Designing a minibinder against a cytidine deaminase-like protein

Our target was a cytidine deaminase-like superfamily protein from Imitervirales.

Target sequence: MNSSPKQENVPSWDEYFLNIAKEVSVRSIDPSTKHGCVLVDQDNRIIATGYNGPVSGIPHELIDFTRPNKYTWMCHAEQNALCFARCDLRGATAYITGRPCAPCFRQMLQSGITRIVYGSVNSVCISDYDAKACDMMAQSKGVTMVKYDV

Starting binder sequence: GERVRSYTFVVKHRGRTIEVTVNAVVRDGEPEEPPNLPAALKALGSIGLVPDYKPPKNAEEAAAALRAFAERHGRDADELYRQIMAGKLDL

Co-folded model of the target and the binder:
Amino acid sequence: MNSSPKQENVPSWDEYFLNIAKEVSVRSIDPSTKHGCVLVDQDNRIIATGYNGPVSGIPHELIDFTRPNKYTWMCHAEQNALCFARCDLRGATAYITGRPCAPCFRQMLQSGITRIVYGSVNSVCISDYDAKACDMMAQSKGVTMVKYDV
Amino acid sequence: GERVRSYTFVVKHRGRTIEVTVNAVVRDGEPEEPPNLPAALKALGSIGLVPDYKPPKNAEEAAAALRAFAERHGRDADELYRQIMAGKLDL
């Protein structure tokens, strides 16, 4: 049998959904870093997507896009994806363009997400304490963390 | 009680670097921490490199799983074992 050249050219599910998260991120109007998130069920069907940006419907002329003031106005990609999901997230996988911050991480765990896959797009630096706490929460809940260098 | 132990592996595969952190539960009254090999097999399963992943029941099952994995990828099982013990796997 052929060693499956078709399979060798097909991205893994993780690569596939990370690529979709990257494409989702291009809708972001954030002047510095664009992030995307894709929530996927256990059958590899997309539940919701989100990208970082201000709350929908806020006129952009009201928003201060300068640092650090813009952070008050911006929703994270993960937050938006979670808010837009219309079905049960227990057992779902989150695909994110960059490392989730501690608040978003907590929300994903609380929603029942059991697998978090993220790329290498830089985000605001996470503190050593927050990184350790997130690792401990993932350990306690049995959540798998996967980082790709993309 | 129970303790949770994290294992992180750096896997290089098809030009990508993948950092996988998996958890294993170590219960009171059980032997010391599971060997690094079972955690590596779990990590490989979680990223789809072991399609029918099942947790090995003992060291012999873990070794057999590693040999099957090595054969699938055209690799030497002893070489892969040494890489796993160093916390990485270059495929």

Both the structures and the effects of each mutation were inferred from computer predictions, and neither was measured.

We began on the binder's second strand, with isoleucine in place of Thr17 and alanine in place of Ile18 and Val22. Predicted binding fell sharply. Thr17 had hydrogen-bonded to target Asp149, Ile18 had rested against target Tyr148, and Val22 had grazed target Thr144. The mutant could not be placed reliably, perhaps because the alanines removed too much hydrophobic surface.

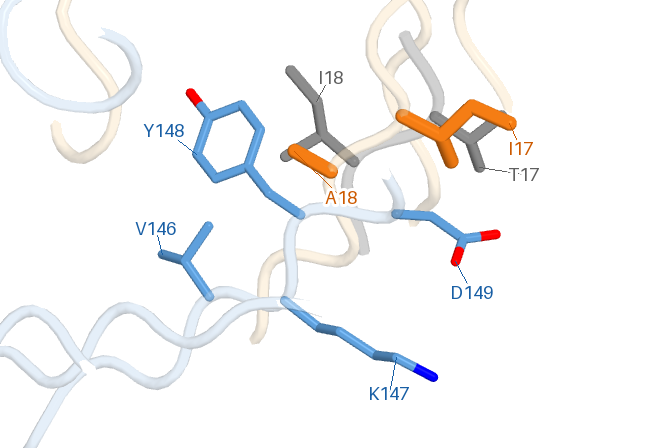
Isoleucine in place of Thr17 and alanine in place of Ile18 near target Tyr148 and Asp149, with old side chains gray, new ones orange and target residues blue. Here and below, any dashes link polar atoms that lie close in one sampled model; only those that persist from model to model count as bonds in the text.

Next came proline in place of Val4, on the first strand. Taken on its own, it appeared to favor predicted binding. Proline only brushed target Gln139, where valine had packed, but binder Asn23 gained a hydrogen bond to that glutamine's backbone, so the benefit may have been indirect. This mutant became the parent, the design on which further mutations were made.

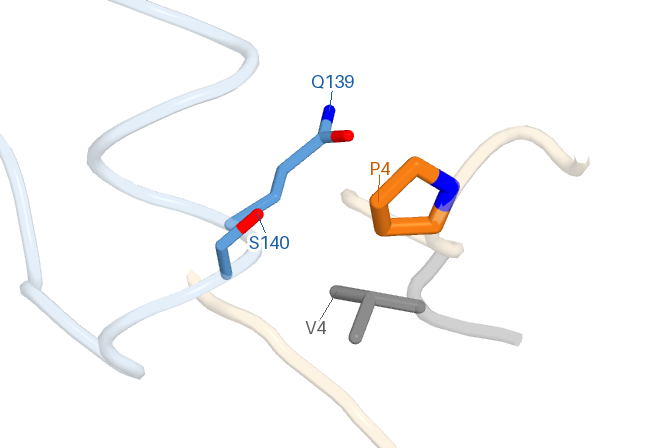
Proline in place of Val4, beside target Gln139 and Ser140.

With serine in place of Glu33, alanine in place of Glu60 and isoleucine in place of Leu89, the modelled interaction benefited. These positions, in the two helices and third strand, made no lasting target contact before or after, so the contacts offered no explanation. All three were kept.

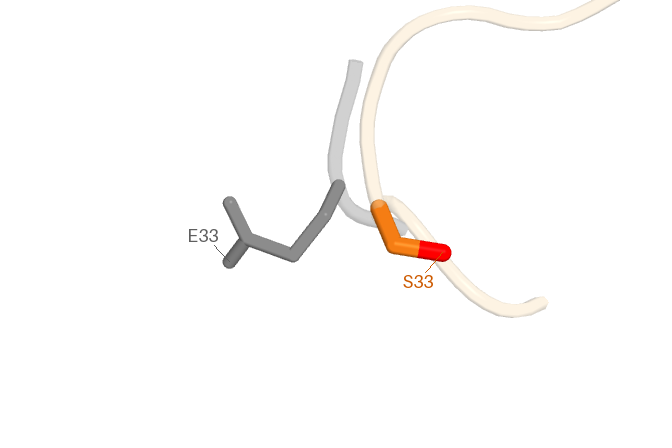
Serine in place of Glu33, with no target residue close enough to show.

Against that parent, isoleucine in place of Val10, valine in place of Thr17 and alanine in place of Pro35 likely tied on predicted binding. Only position 17 touched the target. Valine kept the backbone pairing with target Asp149 and extended it to Val150, while binder Arg16 traded packing on Val150 for a salt bridge to Asp149. The parent stayed.

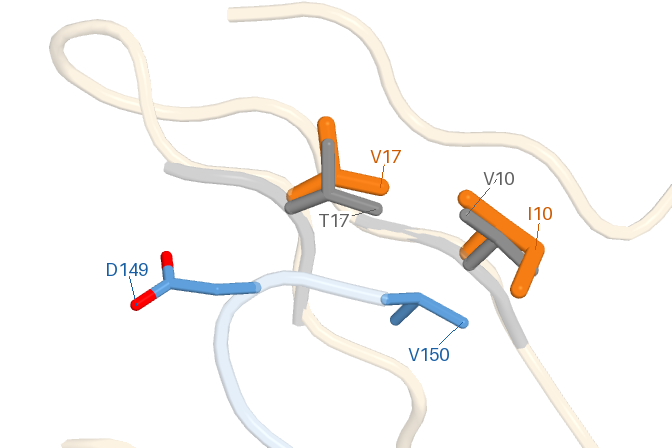
Valine in place of Thr17 and isoleucine in place of Val10, with target Asp149 and Val150.

For lysine in place of Arg14, arginine in place of Thr17 and tyrosine in place of Glu19, the prediction was a large decrease in binding. Lysine lost the binder loop's hydrogen bond to the backbone of target Glu8, and arginine kept only the backbone pairing with target Asp149. Tyrosine's new packing on target Lys147 and Asp149 evidently did not rescue the combination.

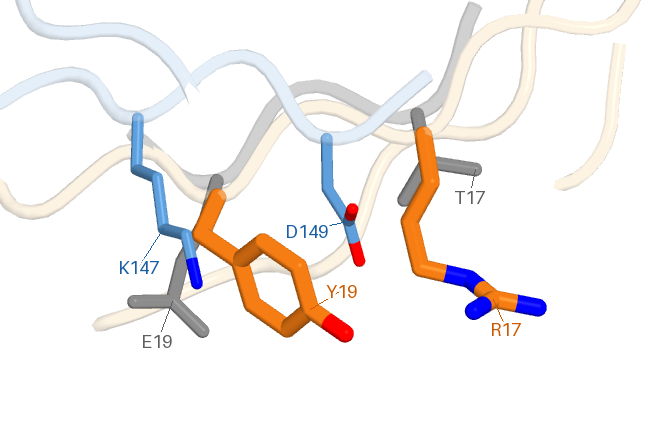
Arginine in place of Thr17 and tyrosine in place of Glu19, near target Lys147 and Asp149.

Taken together, glutamine in place of Arg16, serine in place of Thr17 and threonine in place of Ser46 appeared to disfavor modelled binding. Neutral glutamine lay against target Tyr148 and gave up the salt bridge to target Glu15, a plausible cost. Serine stopped packing on target Asp149, while threonine, in the first helix, added a hydrogen bond to target Arg115.

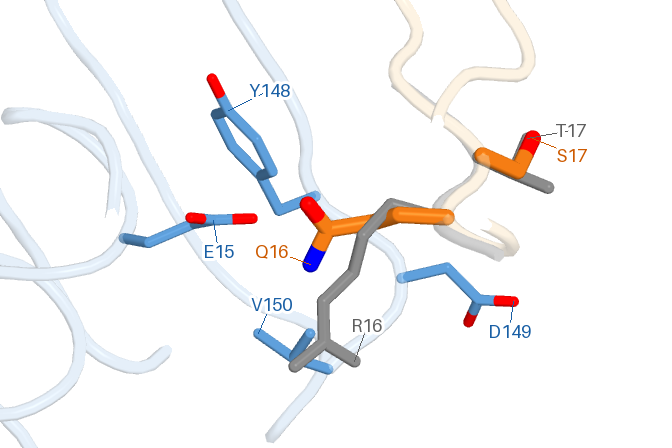
Glutamine in place of Arg16 and serine in place of Thr17, with target Glu15, Tyr148 and Asp149.

With alanine in place of both Ser6 and Gly15, and glutamate in place of Ile47, the predicted interaction suffered badly. No trustworthy complex emerged. In the parent, Ser6 had leaned on target Gln139, Gly15 had skimmed target Asp149, and Ile47 had covered target Val146. Burying a charge against that valine would be costly, though glutamate was not tested alone.

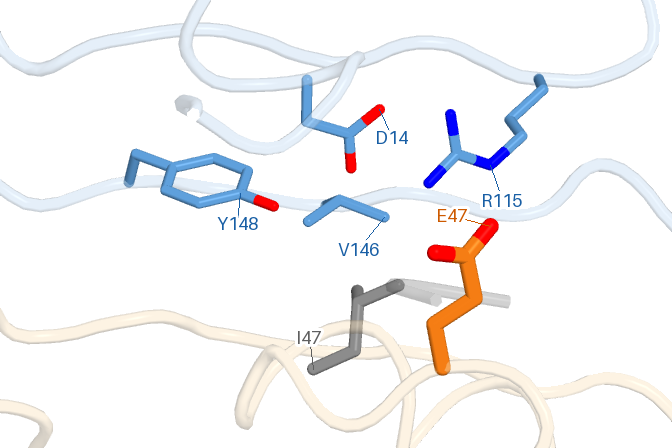
Glutamate in place of Ile47, overlaid on the parent's pose near target Asp14, Arg115, Val146 and Tyr148.

Then we had valine in place of Thr17, threonine in place of Pro34 and arginine in place of Pro38, which likely beat the parent on predicted binding. Valine again extended the pairing to target Val150, binder Arg16 again reached target Asp149, and binder Val22 now packed on target Thr144. The two helix positions stayed off the target. Since valine had also appeared in a tie, it could not take sole credit. All three went forward.

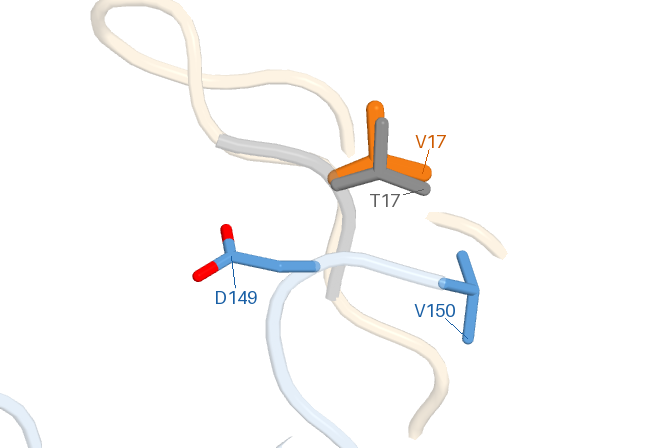
Valine in place of Thr17, beside target Asp149 and Val150.

For threonine in place of Ile18, computed binding dropped steeply. Threonine still met target Tyr148, but binder Arg14 lost a salt bridge to target Glu15. This mutation came alone, and it suggested that the aromatic ring needed a larger, fully hydrophobic partner.

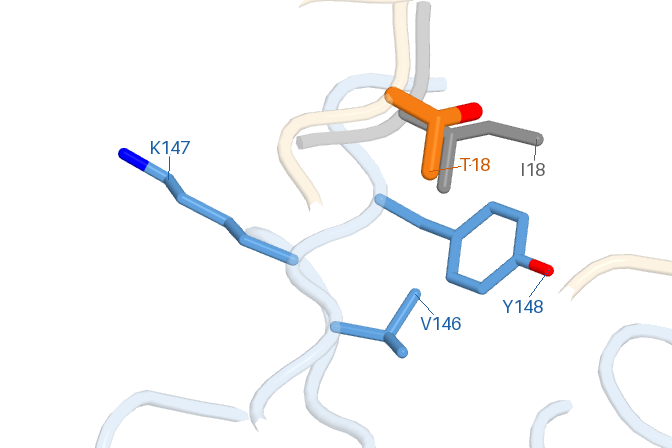
Threonine in place of Ile18, near target Val146, Lys147 and Tyr148.

As a set, glutamine in place of Arg16, alanine in place of Val17 and glycine in place of Asn23 appeared to disfavor predicted binding strongly. The salt bridges from binder positions 14 and 16 disappeared. Alanine kept the backbone pairing but no longer packed on target Val150, and glycine lost asparagine's hold on target Gln139. Any of these losses could have contributed.

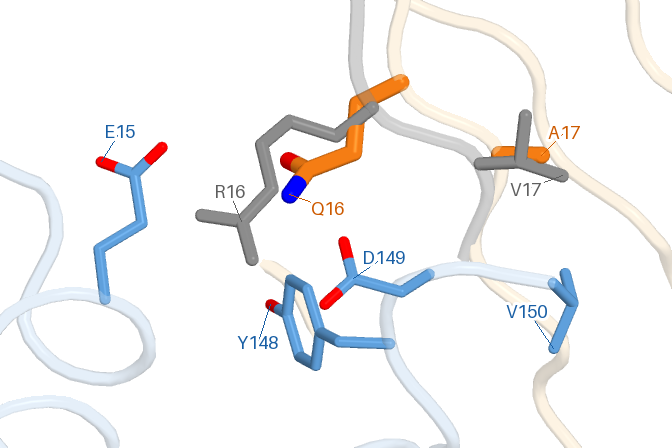
Alanine in place of Val17 and glutamine in place of Arg16, with target Glu15, Tyr148, Asp149 and Val150.

Given glutamine in place of Arg14, alanine in place of Val22 and threonine in place of Asn23, the modelled interaction suffered. Glutamine let go of target Glu8 and Glu15, and alanine of target Thr144. Threonine settled against target Gly142, perhaps too short to reproduce asparagine's hydrogen bond to the backbone of target Gln139.

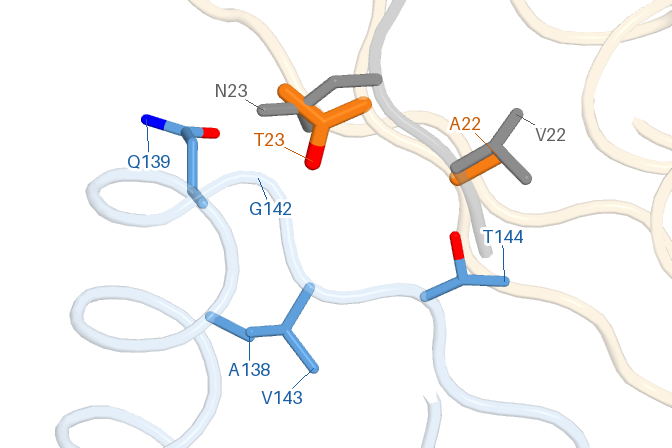
Threonine in place of Asn23 and alanine in place of Val22, near target Gln139, Gly142 and Thr144.

Against the parent, glutamine in place of Ser6, alanine in place of Ser46 and methionine in place of Ile47 likely lost heavily on predicted binding. Glutamine only grazed target Gln139, and alanine touched target Arg115 without the former hydrogen bond. Methionine left target Val146 for glancing contacts nearby, hinting that shape mattered here as well as hydrophobicity.

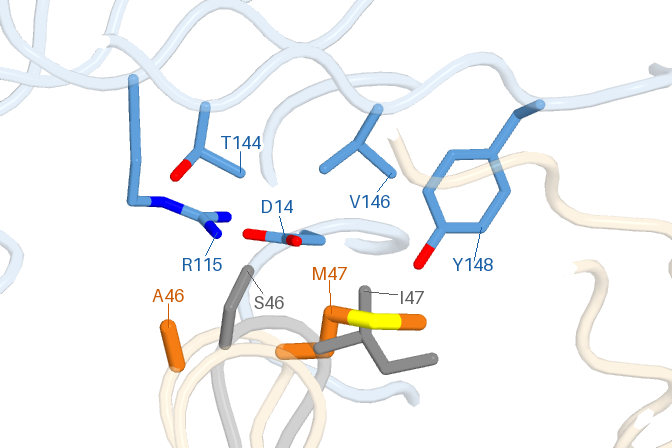
Methionine in place of Ile47 and alanine in place of Ser46, near target Arg115, Val146 and Tyr148.

For methionine in place of Ala24, aspartate in place of Gly29 and arginine in place of His73, predicted binding increased. These second-strand, loop and second-helix positions had no sustained target contact, so any effect was presumably indirect. Binder Pro4 now packed on target Gln139, binder Ser6 hydrogen-bonded to it, and binder Asn23 switched its bond to the backbone of target Ala138. This became the parent.

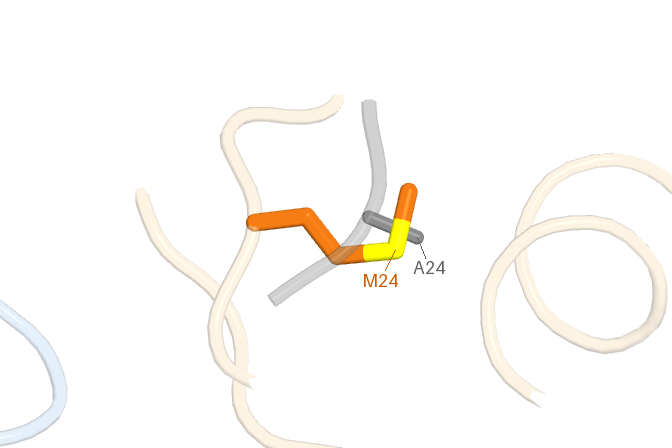
Methionine in place of Ala24, with no target residue within drawing distance.

In combination, histidine in place of Pro4, tryptophan in place of Val17 and methionine in place of Val20 appeared very unfavorable for computed binding. Histidine added hydrogen bonds to target Gln139, tryptophan packed on target Val150, and methionine still met target Val146. But binder Arg16 lost its bridge to target Glu15, and binder Ile47 came off Val146. The extra bulk may have unseated the binder.

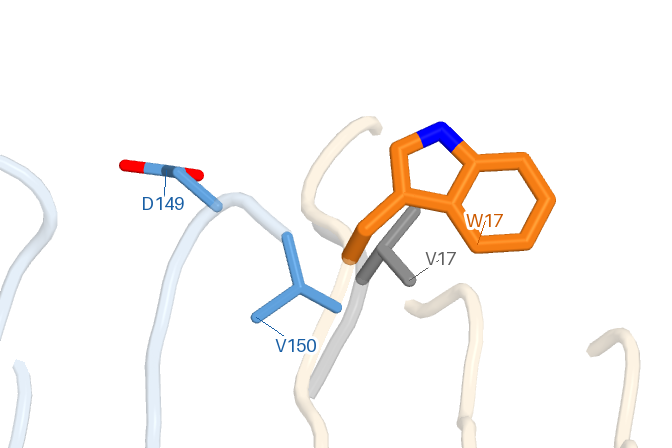
Tryptophan in place of Val17, beside target Asp149 and Val150.

With lysine in place of Arg14, tyrosine in place of Val17 and arginine in place of Val20, the predicted interaction suffered severely. The binding arrangement was too uncertain to read. Arg14 had bridged to target Glu15 and Val17 had paired with the target's tail, but one suspect was the new charge where Val20 had covered hydrophobic target Val146.

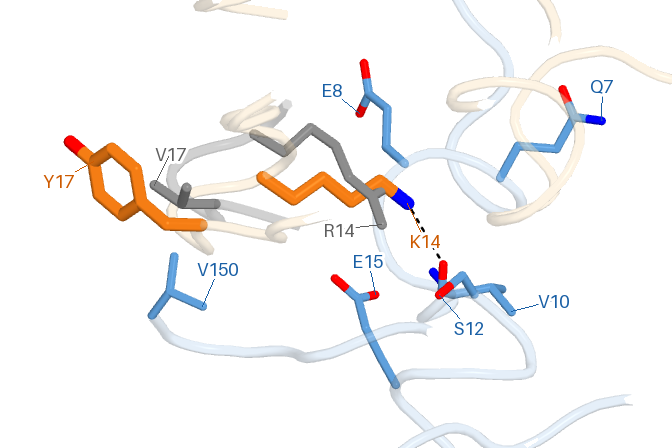
Tyrosine in place of Val17 and lysine in place of Arg14, with target Glu8, Glu15 and Val150.

Tyrosine in place of Glu19, by itself, likely lost to the parent on modelled binding. It kept the backbone pairing with target Lys147 and added packing there. However, binder Arg16 lost its bridge to target Asp149, and binder Val17 its pairing with target Val150. The ring may have displaced the target's tail.

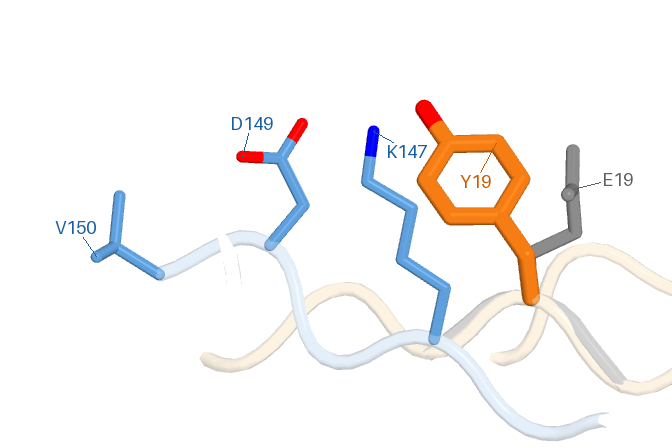
Tyrosine in place of Glu19, near target Lys147, Asp149 and Val150.

For tyrosine in place of Ser6, alanine in place of Val20 and glutamate in place of Ile47, the prediction was a large loss of binding. There was no dependable pose. Ser6 had hydrogen-bonded to target Gln139, and both Val20 and Ile47 had enclosed target Val146, so shrinking one and charging the other plausibly dismantled that hydrophobic patch.

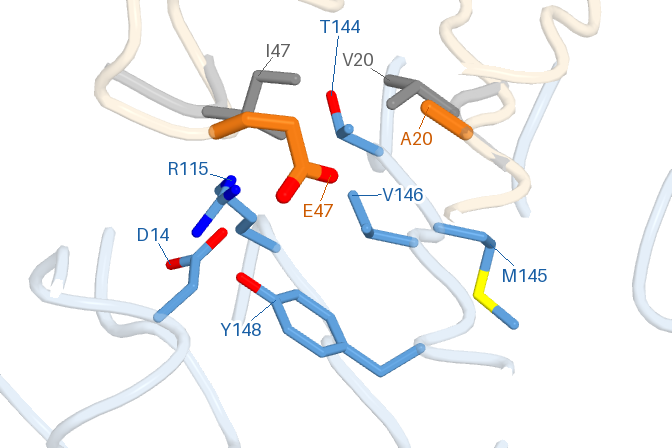
Glutamate in place of Ile47 and alanine in place of Val20, around target Arg115, Val146 and Tyr148.

Together, glutamate in place of both Arg5 and Ser46, with threonine in place of Val17, appeared to weaken predicted binding greatly. Position 5 still only brushed target Gln139, and threonine lost the pairing with target Val150. Glu46 gained a salt bridge to target Arg115 and a hydrogen bond to target Thr144, so the contacts did not readily explain so large a drop.

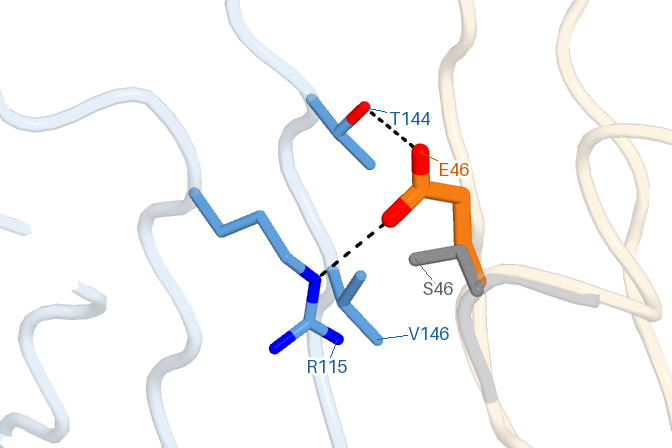
Glutamate in place of Ser46, near target Arg115, Thr144 and Val146.

The best design was therefore the parent carrying Pro4, Val17, Met24, Asp29, Ser33, Thr34, Arg38, Ala60, Arg73 and Ile89. Its interface was confidently modelled, and its predicted binding was far better than at the start.

Final binder sequence: GERPRSYTFVVKHRGRVIEVTVNMVVRDDEPESTPNLRAALKALGSIGLVPDYKPPKNAAEAAAALRAFAERRGRDADELYRQIMAGKIDL

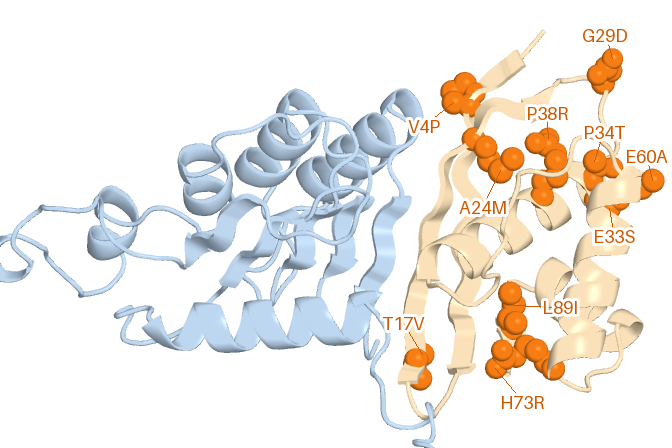
The whole final complex, with the target pale blue, the binder pale orange and side chains that differ from the start as orange spheres.

So what did this target want? The predictions favored a strand pairing backbone to backbone, binder Val17, Glu19 and Thr21 running along target Val150, Asp149, Lys147 and Met145. They favored branched hydrophobic side chains alongside, with binder Ile18 on target Tyr148, and binder Val20 and Ile47 on target Val146.

Around that core, they favored binder arginines at 14 and 16 facing acidic target Glu15 and Asp149, and a small polar Ser46 at target Arg115. Near target Ala138 and Gln139, they favored proline at binder position 4, with Ser6 and Asn23 supplying hydrogen bonds.

They argued most directly against threonine at 18 and tyrosine at 19, each tested alone. Combined mutations also cautioned against charges facing target Val146, bulky residues at binder position 17, and removing either arginine. Added contacts often accompanied weaker predicted binding, while several retained mutations never steadily touched the target.